User: Which surface does this nanobody cover on its target, a DUF3892 domain-containing protein from Bacillaceae?

Target: MAEQVVAVRKNGDGDIVELKLSSGQVVGYKQAQQMAKDKEIEHVNVFMGKDHEEHLRSDADGDPTNNLDQLPTF

Starting nanobody: DVQLVESGGGLVQPGGSLRLSCAASGFFIDDYETGWFRQAPGKEREFIGTIAAYEDKPWYAVSEKGRFTISRDNSKNTLYLQMNSLRPEDTAVYYCARFRYRGGHYGLHYWGQGTLVTVSS

A model of the two together, with the target as the first chain:
Amino acid sequence: MAEQVVAVRKNGDGDIVELKLSSGQVVGYKQAQQMAKDKEIEHVNVFMGKDHEEHLRSDADGDPTNNLDQLPTF
Amino acid sequence: DVQLVESGGGLVQPGGSLRLSCAASGFFIDDYETGWFRQAPGKEREFIGTIAAYEDKPWYAVSEKGRFTISRDNSKNTLYLQMNSLRPEDTAVYYCARFRYRGGHYGLHYWGQGTLVTVSS
């Protein structure tokens, strides 16, 4: 069953540094990126940025509850 | 100033082991996801694995499972990569890295100068 990101952890600089999944599992960016490529997380995608790095972002589906920037913190 | 300094590289025979260190300054290493990647000449970067912020919870890319271990010592603000059963294919410059998420994207933000590991008889 695919998961969703339900909350994010921020550090003292305000950067998101961990993602909480609907199962309760807490993961970092690289693990979440791989899970998204494996289609284990919904509403996110992996793309290649101008910096030649893979990035994880919310799908452009217009649902603000899926936007990583708008999620509650934990 | 954020700085990451890798050390511990060198020449090692096949089957040998090395422990790489990454001394961080300008930030606390448990505040960010950090990790290791490597790059051999003429090849794309290959991520080895990461360790999560706030928790000592490593995650490894599939190709590196079983031979490499990532750890950190928060009291020394230092990240480690233990490499065992080394092969000539592991020859590369090894970099430690700090990641961040900002502005809707999560990506590589800082990395060190690298330390060369050569596996050769």

Advisor: It covers several strands, loops carrying acidic residues, and the helix bearing target Y29 and K30. Numbering is sequential along each chain, not an antibody scheme. All structures and outcomes here are computed rather than measured.

User: Each step mutates the best design so far, the parent sequence. How does Y32E/E33W fare?

Advisor: It scores below the start. Binder Y32 hydrogen-bonds to target D13, while binder E33 hydrogen-bonds to the backbone of target Y29 and K30. The variant has no reliable pose, but tryptophan cannot accept those bonds as a carboxylate does, which may contribute.

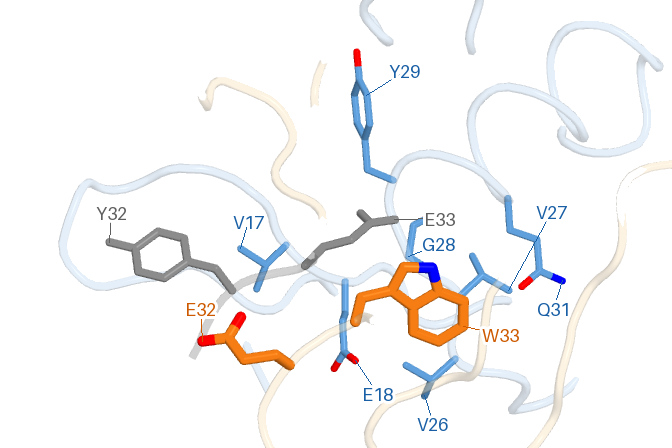
Y32E/E33W near target G28 and Y29, with old side chains gray, new ones orange and target residues blue. Only one of the repeated predictions is pictured each time, with dashes for its possible hydrogen bonds; only those that persist from model to model count as bonds in the text.

User: What about W59L/G104N?

Advisor: It ranks lower. In CDR2, W59 rests against target K30, Q31 and Q34; in CDR3, G104 grazes target D69. The new contacts are uncertain, though leucine would offer the helix less surface.

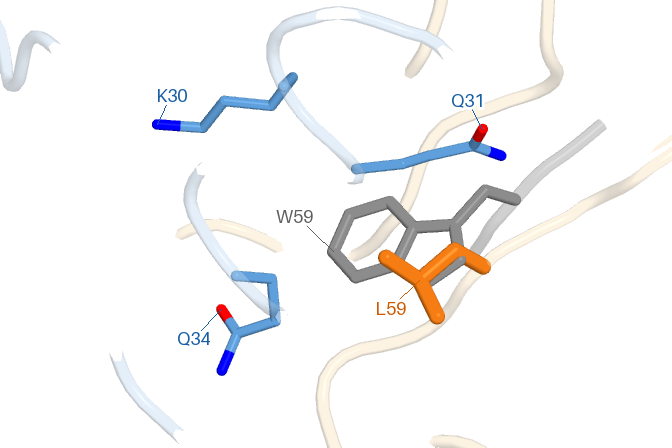
W59L beside target K30, Q31 and Q34.

User: And T50K/F99N?

Advisor: The pair is predicted to be deleterious. Both original residues, in CDR2 and CDR3, lie against target K30. No dependable pose emerges, possibly because that lysine gains a positive neighbor and loses an aromatic one.

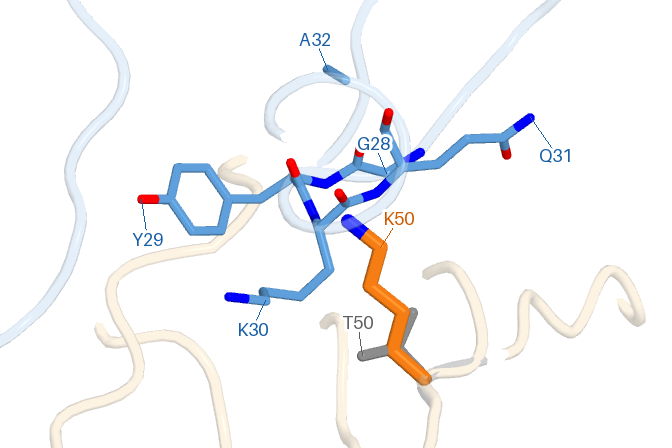
T50K laid onto the earlier design's pose, near target Y29, K30 and Q31.

User: What does A53I/F99W do?

Advisor: It is predicted to be neutral, so the parent sequence stays. Isoleucine keeps alanine's contact with target V17, and tryptophan reaches target Y29 as well as K30. Binder Y54 loses its packing against target N11 and V17, perhaps offsetting any gain.

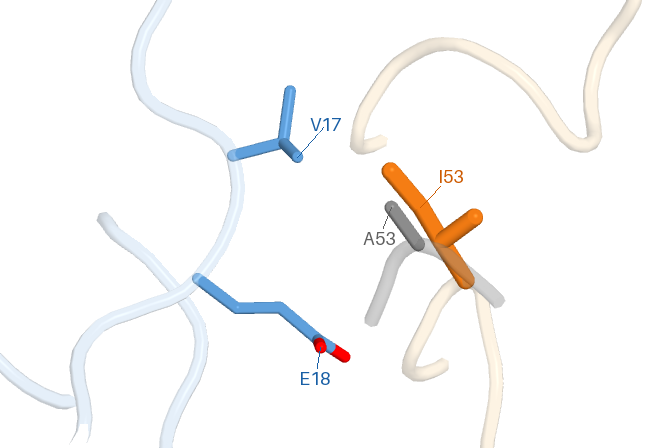
A53I beside target V17 and E18.

User: How about Y101K/Y106I, in CDR3?

Advisor: This scores below the parent sequence. Binder Y101 packs and pairs backbones with target I16, while binder Y106 meets target Y29 and H55. The variant cannot be placed reliably; losing two rings may leave the loop poorly supported.

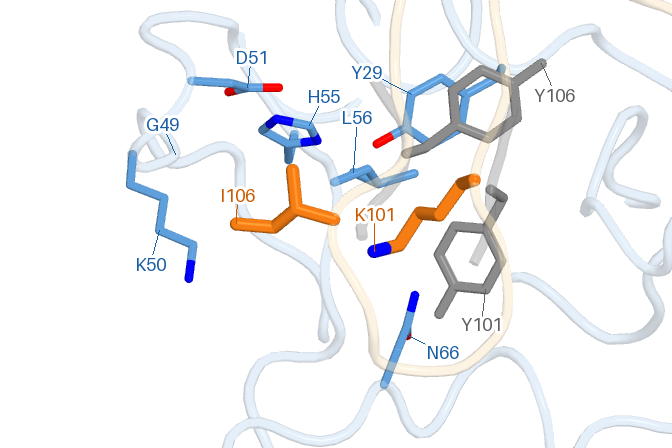
Y101K/Y106I near target Y29, D51 and H55.

User: And Y101F/G103T?

Advisor: It ranks far higher and becomes the parent sequence. Binder F101 keeps the backbone bond to target I16, but its ring now lies against target Y29 and K30. Binder T103 packs against and hydrogen-bonds to target D69, which glycine only brushed. Binder R102 also gains target G14, and binder Y106 gains target F47 and G49. Shedding one hydroxyl and adding another may seat CDR3 better, though neither mutation can take sole credit.

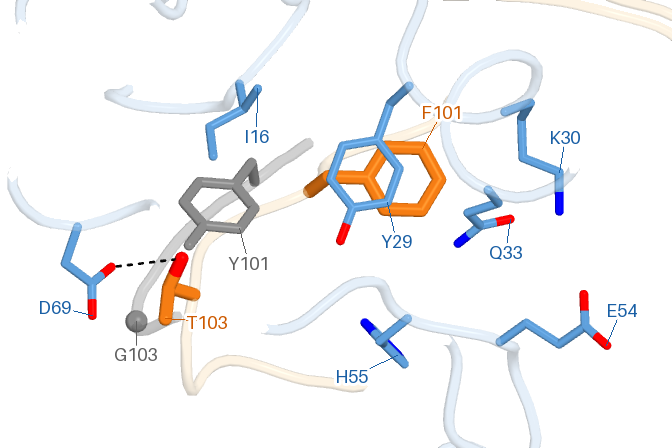
Y101F/G103T among target I16, Y29, K30 and D69.

User: From there, what does W59Y/F101K give?

Advisor: It scores far below its parent sequence, without a trustworthy pose. Binder W59 and F101 both contact target K30, so shrinking one ring and replacing the other with a positive charge plausibly disrupts that packing.

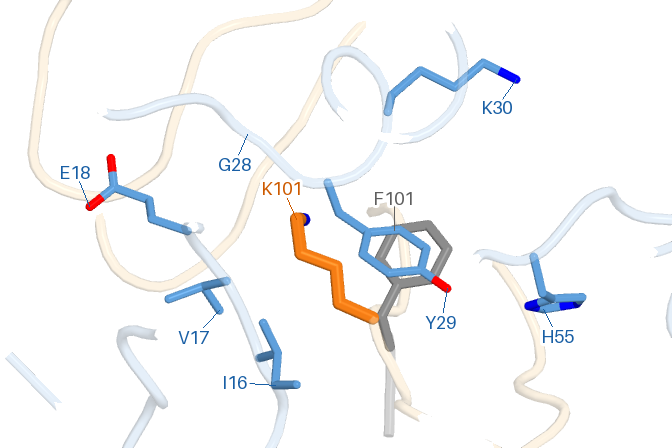
F101K near target I16, Y29 and K30.

User: What happens with R102N/G107A, in CDR3?

Advisor: It is predicted to be strongly deleterious. Asparagine hydrogen-bonds to target D15 but lacks arginine's bond to the target D13 backbone and its contact with G14. Alanine keeps the backbone bond to target D51, yet neighboring binder Y106 loses packing with target F47, G49 and H55, suggesting a shifted loop.

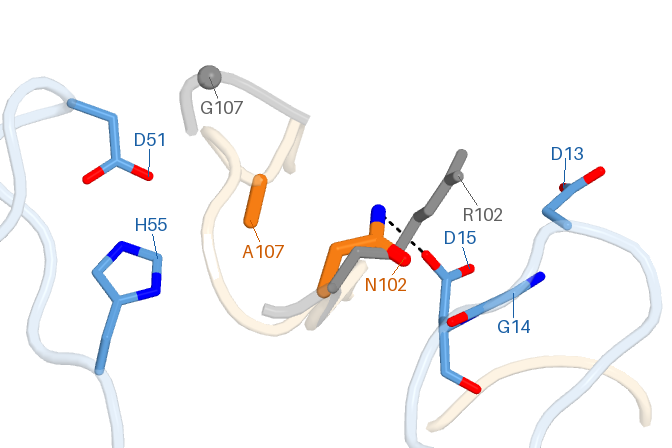
R102N/G107A near target D13, D15 and D51.

User: And R102T/H105G?

Advisor: That ranks far lower. Threonine only skims target D15, giving up arginine's hold on that acidic turn, while binder position 105 makes little contact either way. Binder Y106 again loses packing, here with target F47, G49 and D51.

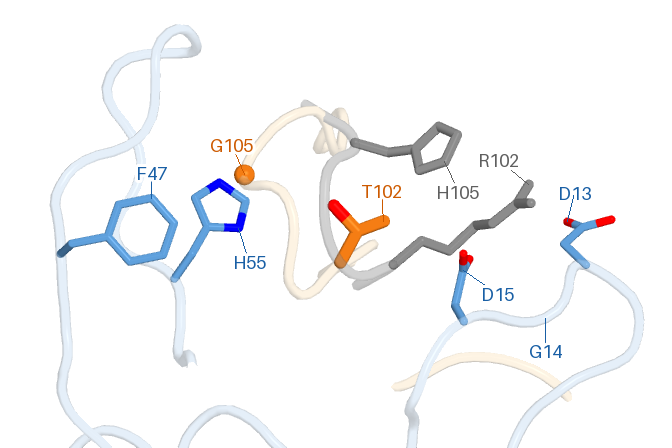
R102T/H105G near target D13, D15, F47 and H55.

User: How does Y54R/T103V compare?

Advisor: It scores about level and is not kept. In CDR2, arginine retains target R9 and trades N11 and V17 for E18. Valine still touches target D69 but cannot hydrogen-bond to it, so that bond may be dispensable, or compensated here.

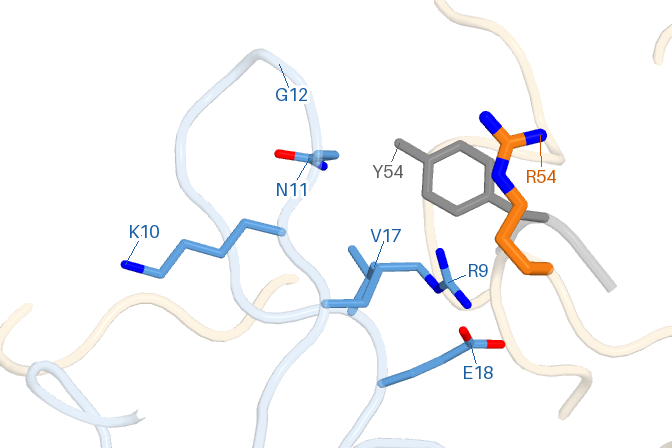
Y54R beside target R9, N11, V17 and E18.

User: What about E55T/H109N?

Advisor: It falls far below the parent sequence. Threonine in CDR2 replaces a like-charge approach to target E18 with hydrogen bonds, but forfeits the salt bridge to target R9. Asparagine in CDR3 largely loses histidine's contact with target E53. The losses apparently outweigh the new bonds.

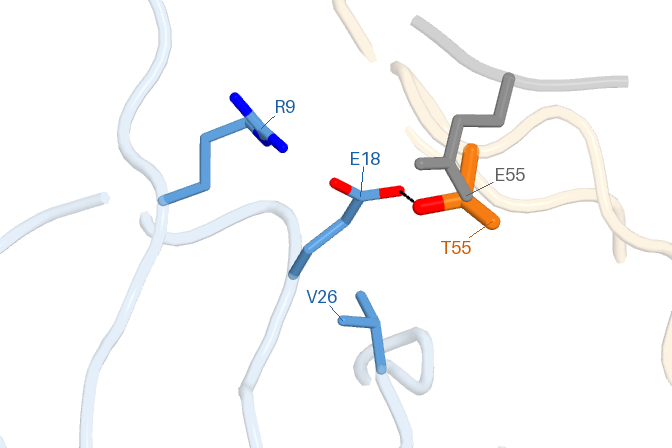
E55T near target R9, E18 and V26.

User: And E33L/G107H?

Advisor: These mutations rank far lower, with no reliable pose. Leucine cannot reproduce glutamate's bonds to the backbone of target Y29 and K30, and histidine may crowd the spot where glycine's backbone bonds to target D51.

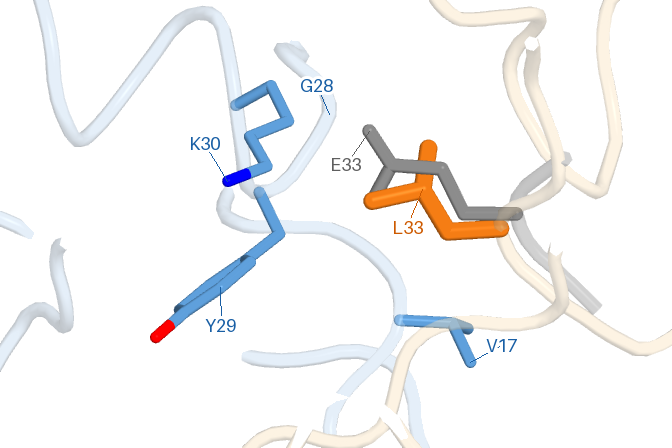
E33L beside target G28, Y29 and K30.

User: What comes of F101Y/G107Y?

Advisor: The prediction is strongly deleterious. The restored tyrosine at binder 101 keeps phenylalanine's contacts and adds target H55. Binder Y107 loses the backbone bond to target D51, and binder R102 loses packing with target D15. That suggests trouble with bulk at 107, although this mutation is not isolated.

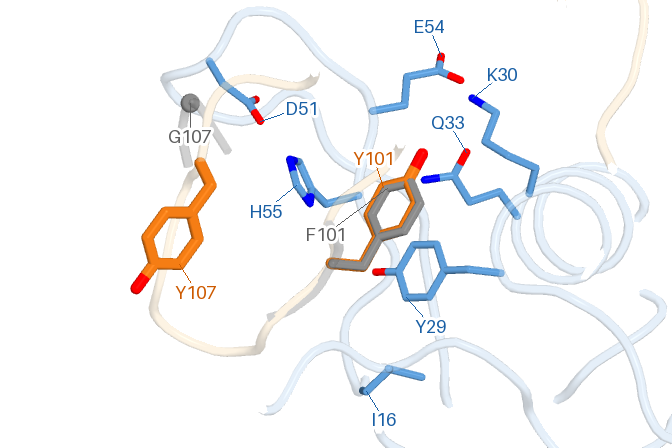
F101Y/G107Y near target Y29, K30, D51 and H55.

User: How does R100G/H105R do, in CDR3?

Advisor: It ranks lower. Glycine gives up arginine's packing against target D13 and D15 and its salt bridge to the latter. The new arginine, like the histidine before it, only grazes target H55, so it probably cannot make up for that loss.

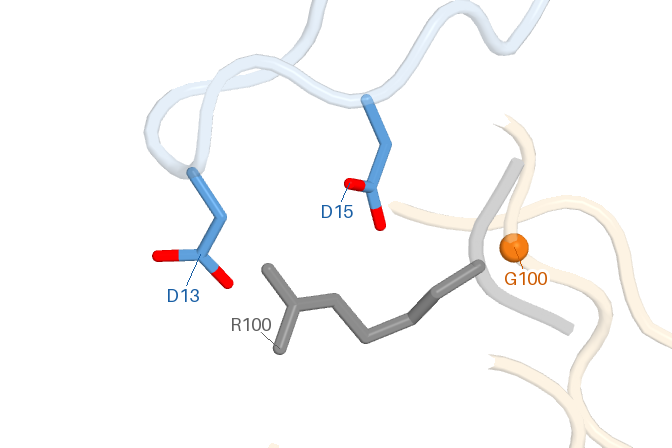
R100G beside target D13 and D15.

User: And Y54E/F101L?

Advisor: It scores far below the parent sequence, and its placement is uncertain. Binder Y54 covers target R9, N11 and V17, where glutamate would bring negative charge near target E18. Leucine may fit target Y29 and K30 less well than a flat ring.

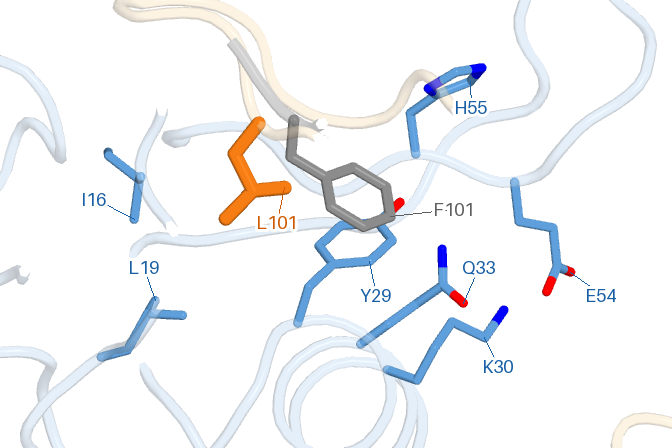
F101L among target I16, Y29 and K30.

User: What about Y32F/A52S?

Advisor: This step is predicted to be beneficial and is carried forward. Phenylalanine in CDR1 gives up the hydrogen bond to target D13. Serine in CDR2 packs against and hydrogen-bonds to target E18, which alanine hardly reached, and the backbones of binder Y54 and E55 also gain bonds to it. This polar network may explain the gain, though the mutations arrive together.

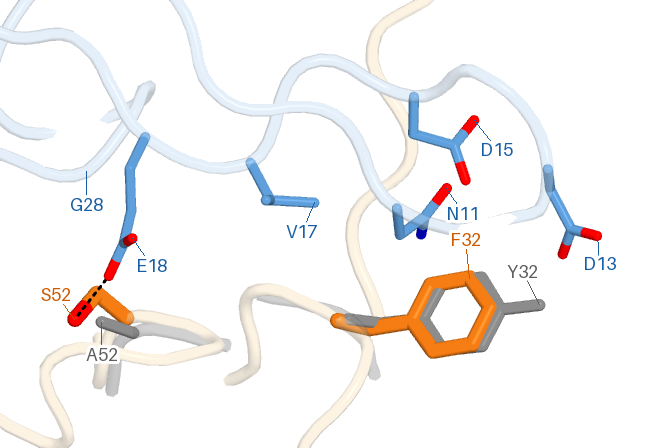
Y32F/A52S near target D13, V17 and E18.

User: And W59Y/Y106R?

Advisor: It ranks far below the new parent sequence. Binder W59 covers the target helix, while binder Y106 spans target F47, G49, K50, D51 and H55. No dependable pose is available, but a smaller ring and a flexible cation may cover these patches poorly.

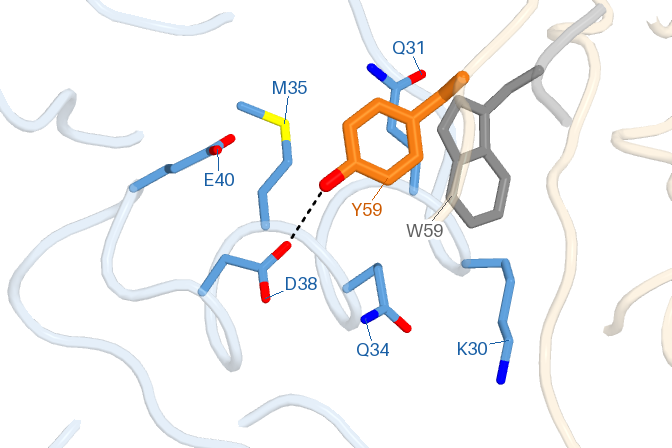
W59Y beside target K30, Q31 and Q34.

User: Which design ranks highest overall?

Advisor: The one carrying Y32F/A52S/Y101F/G103T. It scores far above the start, with a moderately confident predicted interface.

Final sequence: DVQLVESGGGLVQPGGSLRLSCAASGFFIDDFETGWFRQAPGKEREFIGTISAYEDKPWYAVSEKGRFTISRDNSKNTLYLQMNSLRPEDTAVYYCARFRFRTGHYGLHYWGQGTLVTVSS

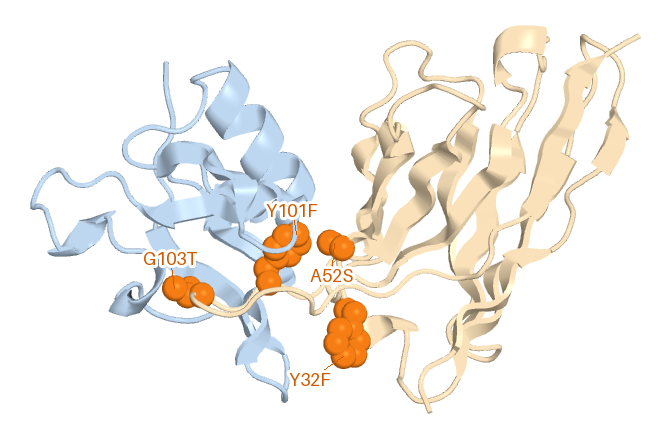
The final complex, with the target pale blue, the binder pale orange and the mutated side chains as orange spheres.

User: What does this target want from a binder?

Advisor: The predictions favor aromatic binder residues at 59, 99 and 101 around target K30, with binder E33 bonding to the helix backbone. In CDR2, they favor a small hydroxyl at 52 for target E18 and glutamate at 55 for target R9. In CDR3, they favor arginines at 100 and 102 beside target D15, threonine or perhaps valine at 103 against target D69, and tyrosine at 106 followed by glycine near target D51.

They disfavor lysines near target K30, trading interface rings for smaller or charged side chains, shortening those arginines, and adding bulk at binder 107. Because every step pairs two mutations, each single-position preference remains an inference.